Designing a minibinder for the HRDC domain of RRP6-like 1

A phenylalanine juts from a helix of our target, and side chains from both of the binder's helices gather around its ring. The target is the HRDC domain of protein RRP6-like 1 from Arabidopsis thaliana, and the binder has 85 residues. Every structure and outcome here comes from computation, with nothing measured by experiment.

Target sequence: NAVQLSIVAGLCEWRDRIARADDESTGYVLPNKTLFDIAKEMPIVVAQLRRLLKSKLPYLERNFDAVISVIRRSMQNAAAF

Starting binder: SARKRLLRRAAALLEEIFRMYARLDAEIEALERSGRLSPAEVAERRRRGEERIDPYKRRLMRMVRRLQRMVAAERAARRGGGAPS

Computed backbone of the complex, before any changes:
């Protein structure tokens, strides 16, 4: 749906920015499968995101608050689509 | 509108991608339960399955980026357009 698409868009932009800033691959920052899992489940709090993510992802763990912020902003922006 | 039509097409593609991942996960779980393949062989089968999904993800990303540009342009126009004229 439009909300899930907005989340995909926001996470992709966030991932691209972090990857460039840290000179890391986008797959290391946020693997594609994980990105789509997040968009499908639409976690809005850190506990939900942590439960969704079974493997250790150091960038994601350090950035849980940022990821949640992206998700929440994306949900607000979905109406513009 | 063109933006709404693109949105519907992108949403349908996203749903298709969700289904492809679900089918791949189910296939991998069945292979793991069978015990016929080593963990390395299962990982290779997952990798190949994900490679088959990649073109669809790339197409979705292009659609999403185009949608983002349309929204950004509309927001900028409303802020500027409402004030100057």
């Amino acid at each position: 749906n439009a909300v899930q698409l907005s989340i995909v868009a926001g996470l992709c932009e966030w991932r691209d920015r972090i990857a460039r800033a840290d000179d890391e691959s986008t797959g290391y920052v946020l693997p594609n499968k994980t990105l789509f899992d997040i968009a499908k489940e639409m976690p809005i709090v850190v506990a939900q995101l942590r439960r969704l993510l079974k493997s250790k992802l150091p960038y994601l763990e350090r950035n849980f608050d940022a990821v949640i912020s992206v998700i929440r902003r994306s949900m607000q922006n979905a109406a513009a689509f | 509108s063109a933006r709404k039509r693109l949105l519907r097409r992108a949403a349908a593609l996203l749903e298709e991608i969700f289904r492809m991942y679900a089918r791949l996960d189910a296939e991998i779980e069945a292979l793991e339960r069978s015990g016929r393949l080593s963990p390395a062989e299962v990982a290779e089968r997952r990798r190949r399955g994900e490679e088959r999904i990649d073109p669809y993800k790339r197409r979705l990303m292009r659609m999403v980026r185009r949608l983002q540009r349309m929204v950004a342009a509309e927001r900028a126009a409303r802020r500027g357009g409402g004030a100057p004229s």

That ring is target Phe36. Beyond it, the site runs across Leu5 to Ala80 and Phe81, with charged Lys33 and Glu13 at its edges. All replacements are in the binder, and each mutant is made from, and compared with, the best design so far.

1. On the binder's first helix, Arg3 hydrogen-bonds to the target backbone at Ala80 and Phe81; on the second, Arg46 sits near the like-charged target Lys33. Does Arg3Val + Arg46Gln give the target a stronger partner? Result: No, a weaker one is predicted. The binder cannot be placed reliably. Losing the arginine's hydrogen bonds may be responsible, but the two replacements are not separated.

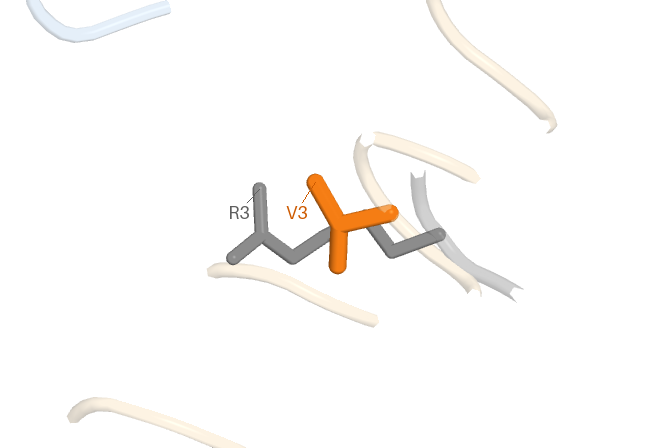
Arg3Val, with the old binder laid onto the new pose, the old side chain gray and the new orange; target residues, blue in close-ups, are too distant to draw. In every panel, a dashed line is a polar contact in that particular model; a bond that most other predictions lack is treated as absent in the text.

2. Binder Leu7 rests against target Ala2 and Phe81, Glu15 grazes the target, and Asp25 forms a salt bridge with target Lys33. How would you characterise Leu7Phe + Glu15Ala + Asp25Gln? Result: Predicted binding is impaired. Phe7 adds target Leu5, but Ala15 and Gln25 hold no contact, and binder Ile17 and Phe18 leave target Phe36. The lost salt bridge and packing probably outweigh the gain.

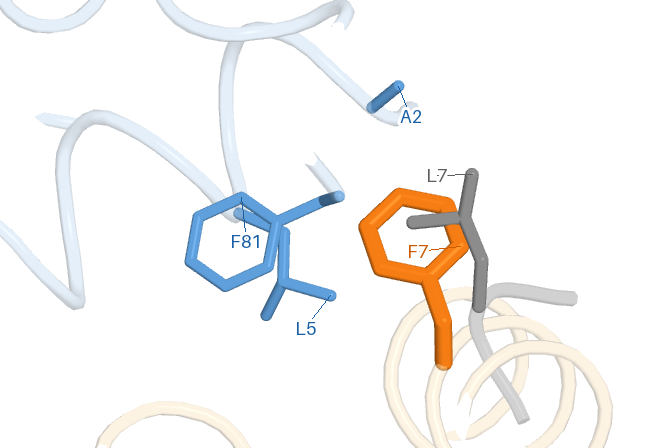
Leu7Phe with target Ala2, Leu5 and Phe81.

3. Binder Gln68, on the second helix, touches target Ala9 and hydrogen-bonds to target Glu13. After Gln68Arg, how well does the binder bind? Result: Slightly better, by prediction, and this becomes the best design so far. Arg68 forms a salt bridge with Glu13 and a hydrogen bond to the Ala9 backbone. A long, positive side chain seems to suit this acidic edge.

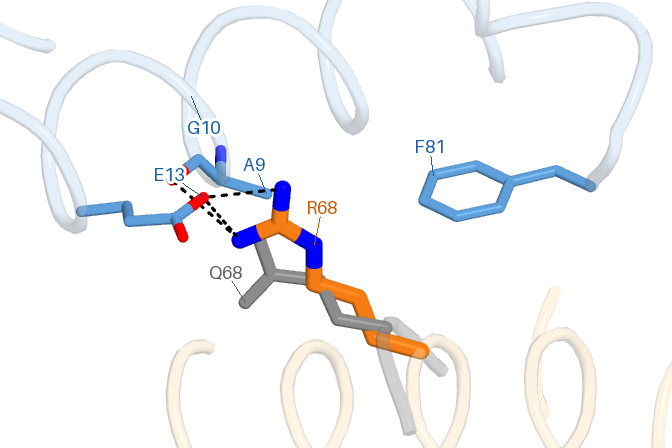
Gln68Arg with target Ala9, Gly10, Glu13 and Phe81.

4. Binder Tyr21 lies against target Lys33 and Phe36, and binder Lys57 against target Asn32 and Phe36. Does Tyr21Trp + Lys57Phe make a stronger partner? Result: No, an equivalent one is predicted, and it is not kept. Trp21 adds target Asn32 and Phe57 reaches target Cys12, while binder Leu60 and Met61 lose contacts. Gains and losses may cancel.

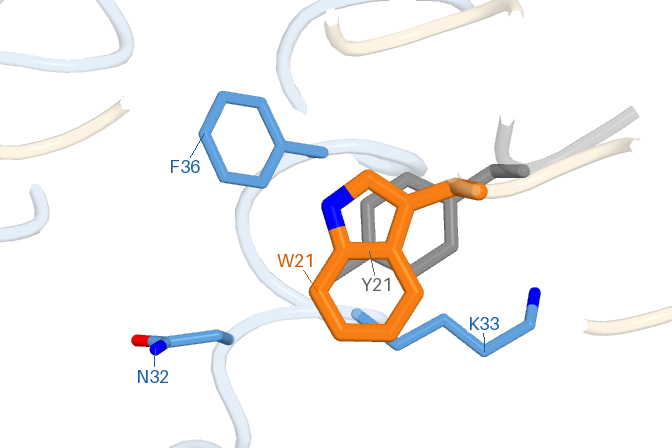
Tyr21Trp with target Asn32, Lys33 and Phe36.

5. Binder Phe18 nestles among target Gln4, Phe36 and Lys40, while Arg75 skims target Ala80. What is the outcome of Phe18Trp + Arg75Phe? Result: Modelled binding is slightly impaired. Phe75 settles against Ala80, but Trp18 trades packing with Phe36 for a backbone hydrogen bond, and binder Tyr21 also leaves that ring. Tryptophan may be too bulky here.

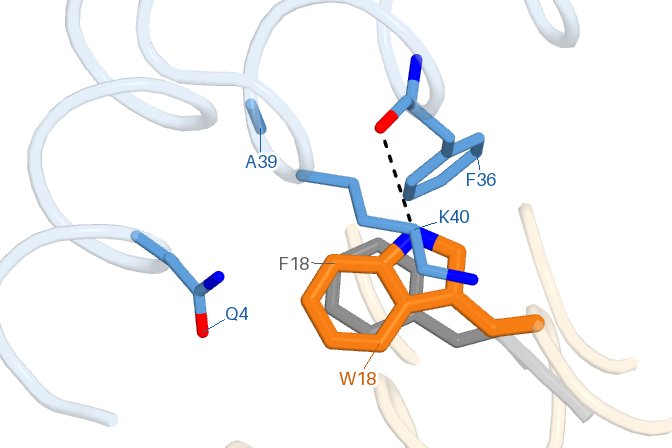
Phe18Trp with target Gln4, Phe36, Ala39 and Lys40.

6. Binder Met61, on the second helix, meets target Cys12. How well does the binder do after Met61Ile? Result: About as well as before, by prediction, so methionine stays. Ile61 touches both Cys12 and target Phe36, but binder Phe18 and Tyr21 lose that ring. The branched side chain apparently just redistributes the packing.

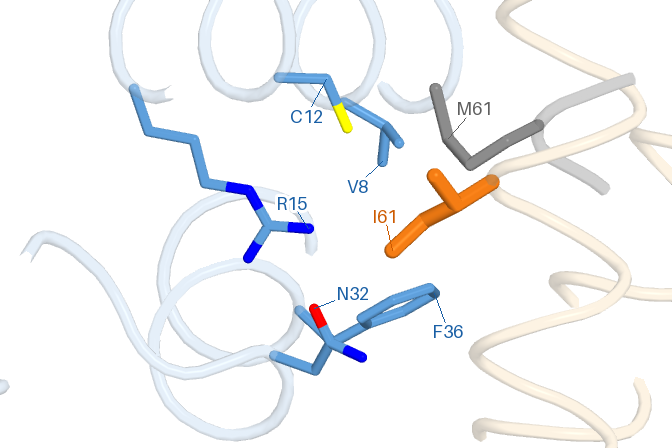
Met61Ile with target Val8, Cys12, Arg15, Asn32 and Phe36.

7. Binder Ala10 sits against target Leu5, and Phe18 against target Gln4, Phe36 and Lys40. Is Ala10Val + Phe18Trp a stronger partner? Result: No, a far weaker one is predicted, with no dependable bound arrangement. The earlier mutant carrying Trp18 suffers only slightly, so valine may crowd Leu5, or the two enlargements may be incompatible.

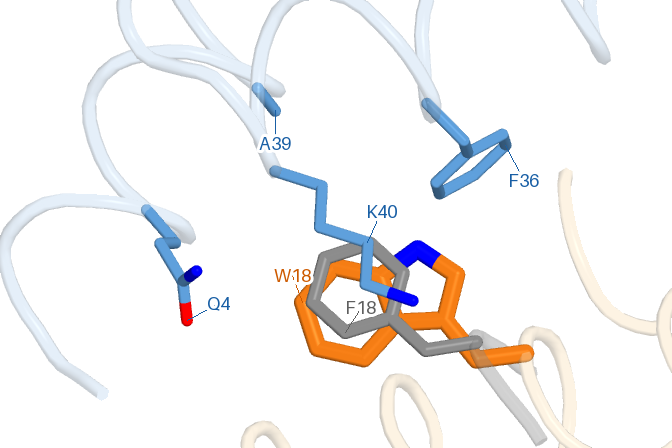
Phe18Trp beside target Gln4, Phe36, Ala39 and Lys40.

8. Binder Glu15 and the loop residue Gly82 have no lasting target contact, and Arg75 only brushes target Ala80. How would you describe Glu15Asp + Arg75Glu + Gly82Leu? Result: Predicted binding is essentially unchanged, and none is kept. Asp15 grazes target Asn1 and Gln4, while the others stay clear. These positions probably contribute little.

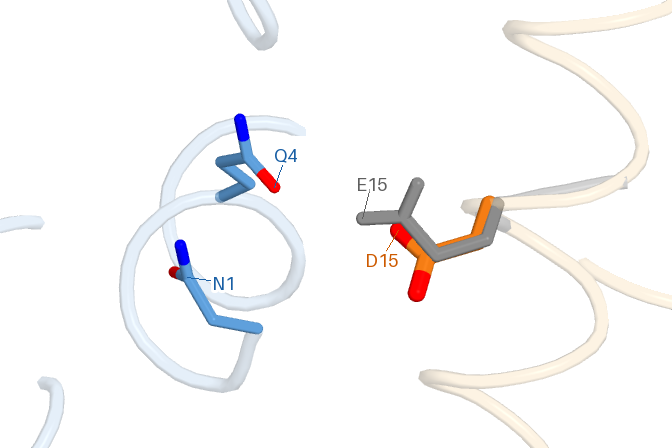
Glu15Asp with target Asn1 and Gln4.

9. Binder Val71, late in the second helix, touches target Ala80 and Phe81. How well does Val71Tyr bind? Result: About as well as before in the model, so valine stays. Tyr71 keeps only Ala80, and contacts elsewhere shift both ways. A ring seems to offer no advantage here.

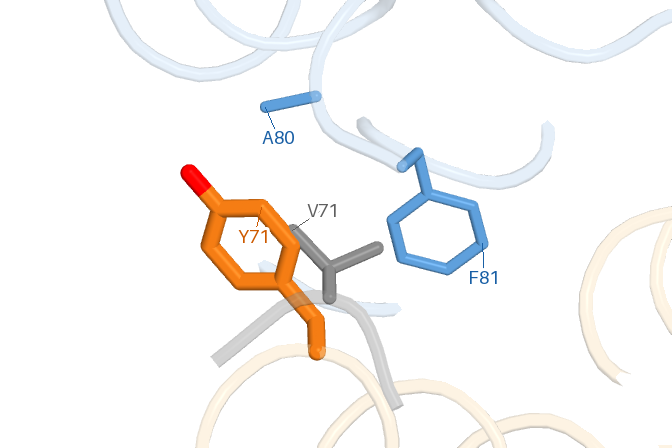
Val71Tyr with target Ala80 and Phe81.

10. Binder Ala11 just reaches target Asn1 and Leu5, Glu50 brushes target Lys33, and Val71 meets target Ala80 and Phe81. Does Ala11Val + Glu50Lys + Val71Arg give a stronger partner? Result: Yes, a stronger one is predicted, and all three carry forward. Val11 rests against Asn1, Lys50 against Lys33 despite their like charges, and Arg71 against Ala80. Binder Arg3 and Val64 gain packing with Phe81. A closer fit may explain this, though no one replacement can take the credit.

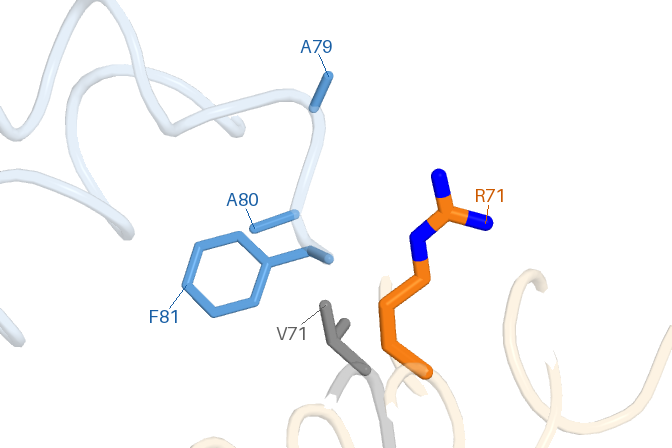
Val71Arg with target Ala79, Ala80 and Phe81.

11. Binder Asp25 and Arg68 form salt bridges with target Lys33 and Glu13 respectively, and Asp54 hydrogen-bonds to target Asn32. What does Asp25Gln + Asp54Arg + Arg68Val do? Result: Predicted binding is severely impaired. Gln25 and Arg54 disengage, and Val68 touches Glu13 without answering its charge. Losing these polar links together is the likely cause.

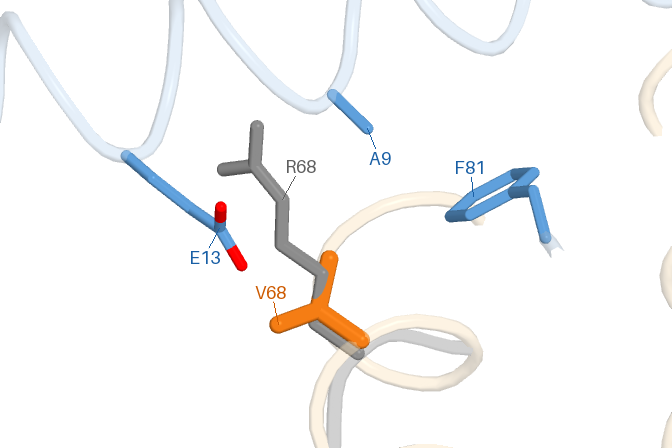
Arg68Val with target Ala9, Glu13 and Phe81, the old binder laid onto the new pose.

12. Binder Arg3 holds target Phe81, Lys57 touches target Asn32 and Phe36 near the like-charged Arg15, and Arg71 meets target Ala80. After Arg3Leu + Lys57Ser + Arg71Val, how well does the binder bind? Result: Less well, by prediction. Leu3 lets go, Ser57 keeps only Phe36, and Val71 shifts to Phe81, which binder Val64 and Leu67 lose. A looser hold on the target's end may contribute.

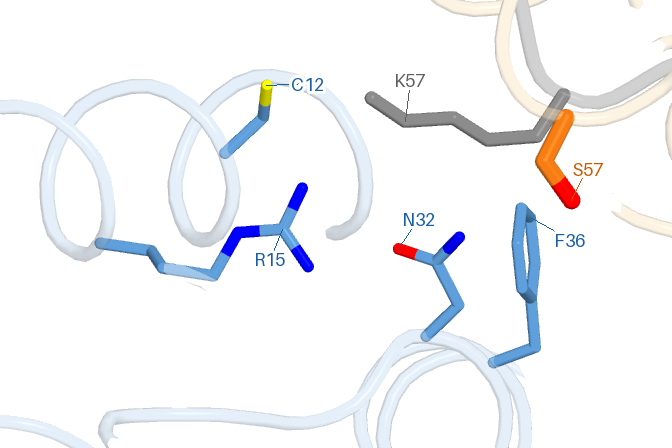
Lys57Ser with target Cys12, Arg15, Asn32 and Phe36.

13. Binder Arg3 both leans on target Phe81 and hydrogen-bonds to its backbone. Does Arg3Ile alone make a stronger partner? Result: No, a weaker one is predicted. Ile3 makes no lasting contact, and binder Leu7 and Leu67 lose Phe81, although Arg71 gains bonds to the target backbone. Arg3 appears to secure this end, which also fits the mutants carrying valine or leucine there.

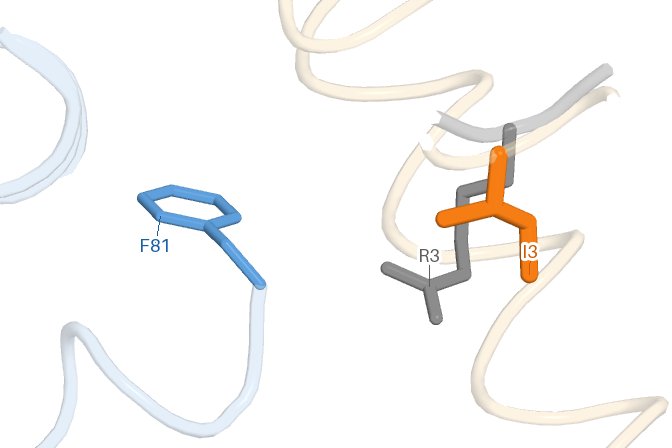
Arg3Ile with target Phe81.

14. Binder Leu7 touches target Phe81, Leu14 sits among target Gln4, Leu5 and Phe36, and Glu15 skims target Asn1. How would you characterise Leu7Ile + Leu14Tyr + Glu15Asn? Result: Computed binding is greatly impaired, and no trustworthy placement emerges. A large tyrosine with a polar tip may not fit leucine's space, but there are no contacts to confirm it.

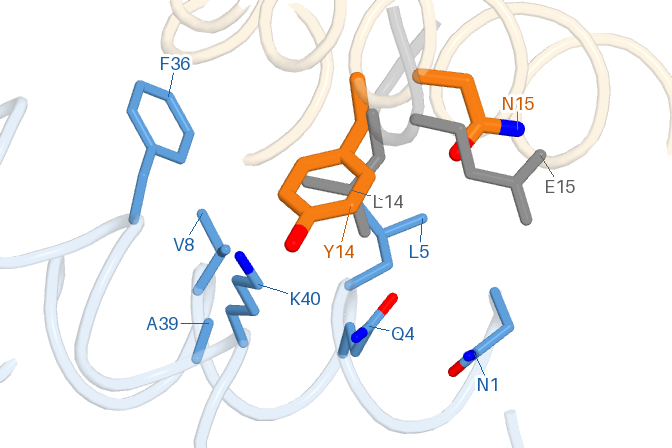
Leu14Tyr + Glu15Asn with target residues including Asn1, Gln4, Leu5 and Phe36.

15. Binder Arg46 now has no regular partner, Lys57 touches target Asn32 and Phe36 near Arg15, and Leu67 meets target Phe81. How well does Arg46Glu + Lys57Tyr + Leu67Ile bind? Result: Slightly better in the model, making it the best design so far. Tyr57 keeps lysine's packing, adds target Cys12 and hydrogen-bonds to Arg15. Glu46 stays clear and Ile67 keeps Phe81. Exchanging repulsion for a hydrogen bond plausibly helps, though that replacement is not tested alone.

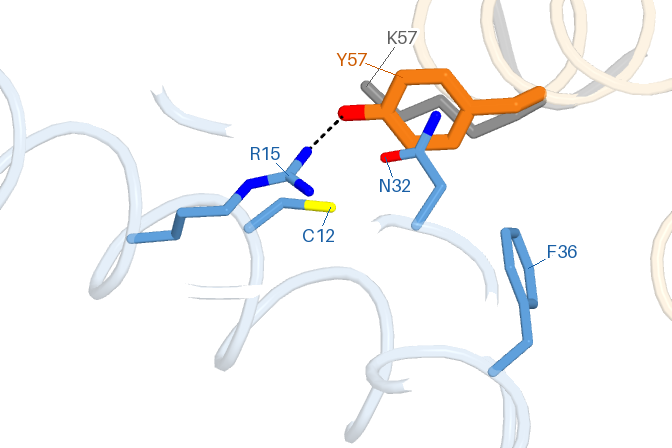
Lys57Tyr with target Cys12, Arg15, Asn32 and Phe36.

16. Binder Tyr21 covers target Lys33 and Phe36, Val64 touches target Leu5 and Phe81, and Arg71 bonds to the backbone of target Ala80. Is Tyr21Asp + Val64Trp + Arg71Tyr a stronger partner? Result: No, a much weaker one is predicted. Asp21 loses the packing and sits near the like-charged target Asp37. Trp64 adds target Ala9, while Tyr71 moves to Phe81 without the backbone bond. Repulsion and crowding may both contribute.

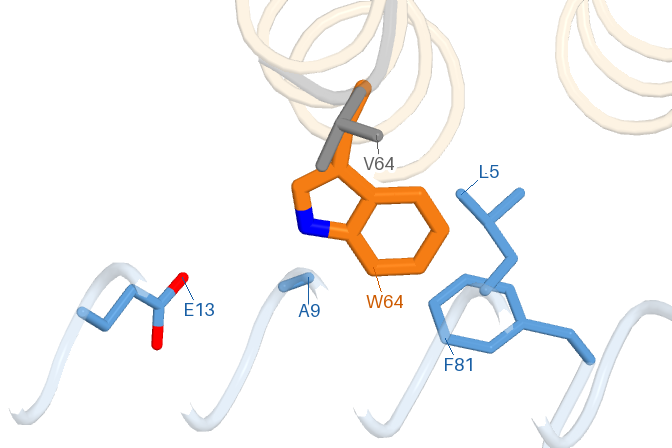
Val64Trp with target Leu5, Ala9, Glu13 and Phe81.

17. Binder Leu6 and Glu16, on the first helix, make no sustained contact with the target. What is the outcome of Leu6Val + Glu16Gln? Result: Predicted binding is slightly improved, and both carry forward. Neither new side chain engages the target, so the contacts do not explain the gain.

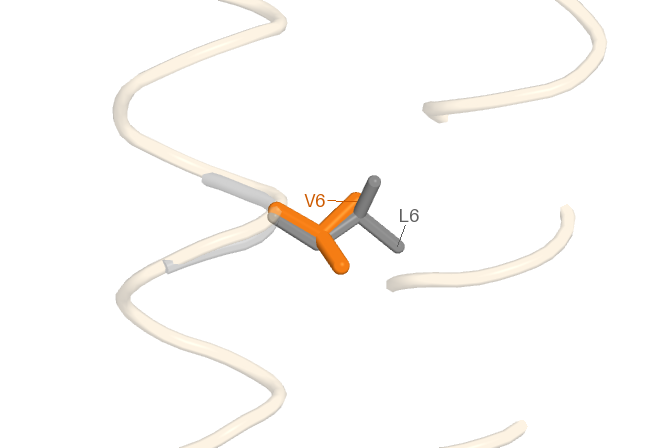
Leu6Val, with no target residue near enough to draw.

18. Binder Ala83 lies in the tail loop, free of the target. How well does the binder do after Ala83Pro? Result: About as well as before, by prediction, and alanine stays. Pro83 is also unengaged, so stiffening this spot probably matters little.

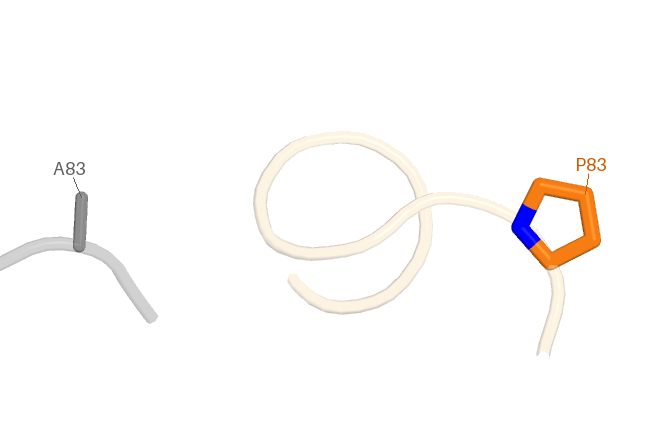
Ala83Pro, with the old binder laid onto the new pose and no target residue near enough to draw.

19. Binder Tyr57 touches target Cys12, Asn32 and Phe36 and hydrogen-bonds to Arg15, while Arg71 bonds to the backbone of target Ala80. Does Tyr57Trp + Arg71Ile give a stronger partner? Result: No, a weaker one is predicted. Trp57 loses Cys12 and Arg15, and Ile71 only grazes the target's end. Either missing hydrogen bond could matter.

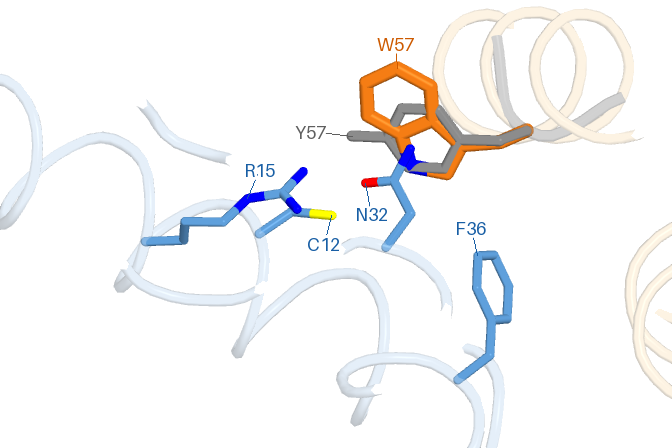
Tyr57Trp with target Cys12, Arg15, Asn32 and Phe36.

The best design overall is mutant 17, carrying Leu6Val + Ala11Val + Glu16Gln + Arg46Glu + Glu50Lys + Lys57Tyr + Leu67Ile + Gln68Arg + Val71Arg. It is predicted to bind far better than the start, with a confidently modelled interface.

Final binder: SARKRVLRRAVALLEQIFRMYARLDAEIEALERSGRLSPAEVAERERRGKERIDPYYRRLMRMVRRIRRMRAAERAARRGGGAPS

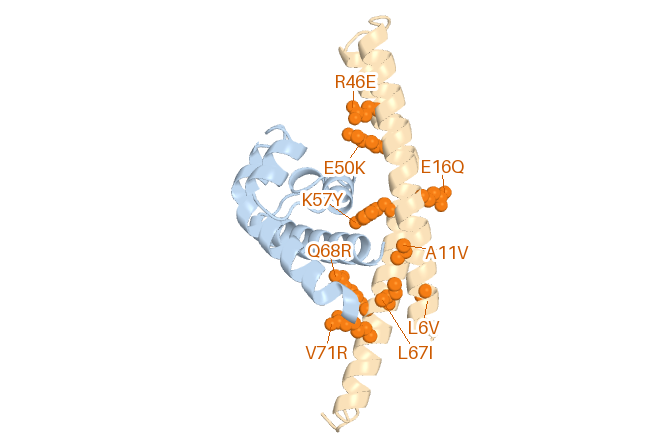
The final complex, with the target pale blue, the binder pale orange and side chains that differ from the start as orange spheres.

So what does this target want? The predictions favor a hydrophobic collar around target Phe36, made of binder Leu14, Ile17, Phe18, Tyr21, Tyr57 and Leu60. Around target Phe81 they favor moderate aliphatic side chains, namely binder Leu7, Val64 and Ile67.

At the rim they favor matched polar partners: binder Arg3 for the backbone of target Phe81, Arg68 for target Glu13, Asp25 for target Lys33, Asp54 for target Asn32, Tyr57 for target Arg15, and Arg71 for the backbone of target Ala80. Single replacements support Arg3 and Arg68, while the rest are inferred from combined mutants.

The predictions argue against aliphatic side chains at binder position 3 and, with less certainty about individual causes, against removing the salt bridges, putting an acid at 21 beside target Asp37, or adding bulk at 10, 14, 18 and 64.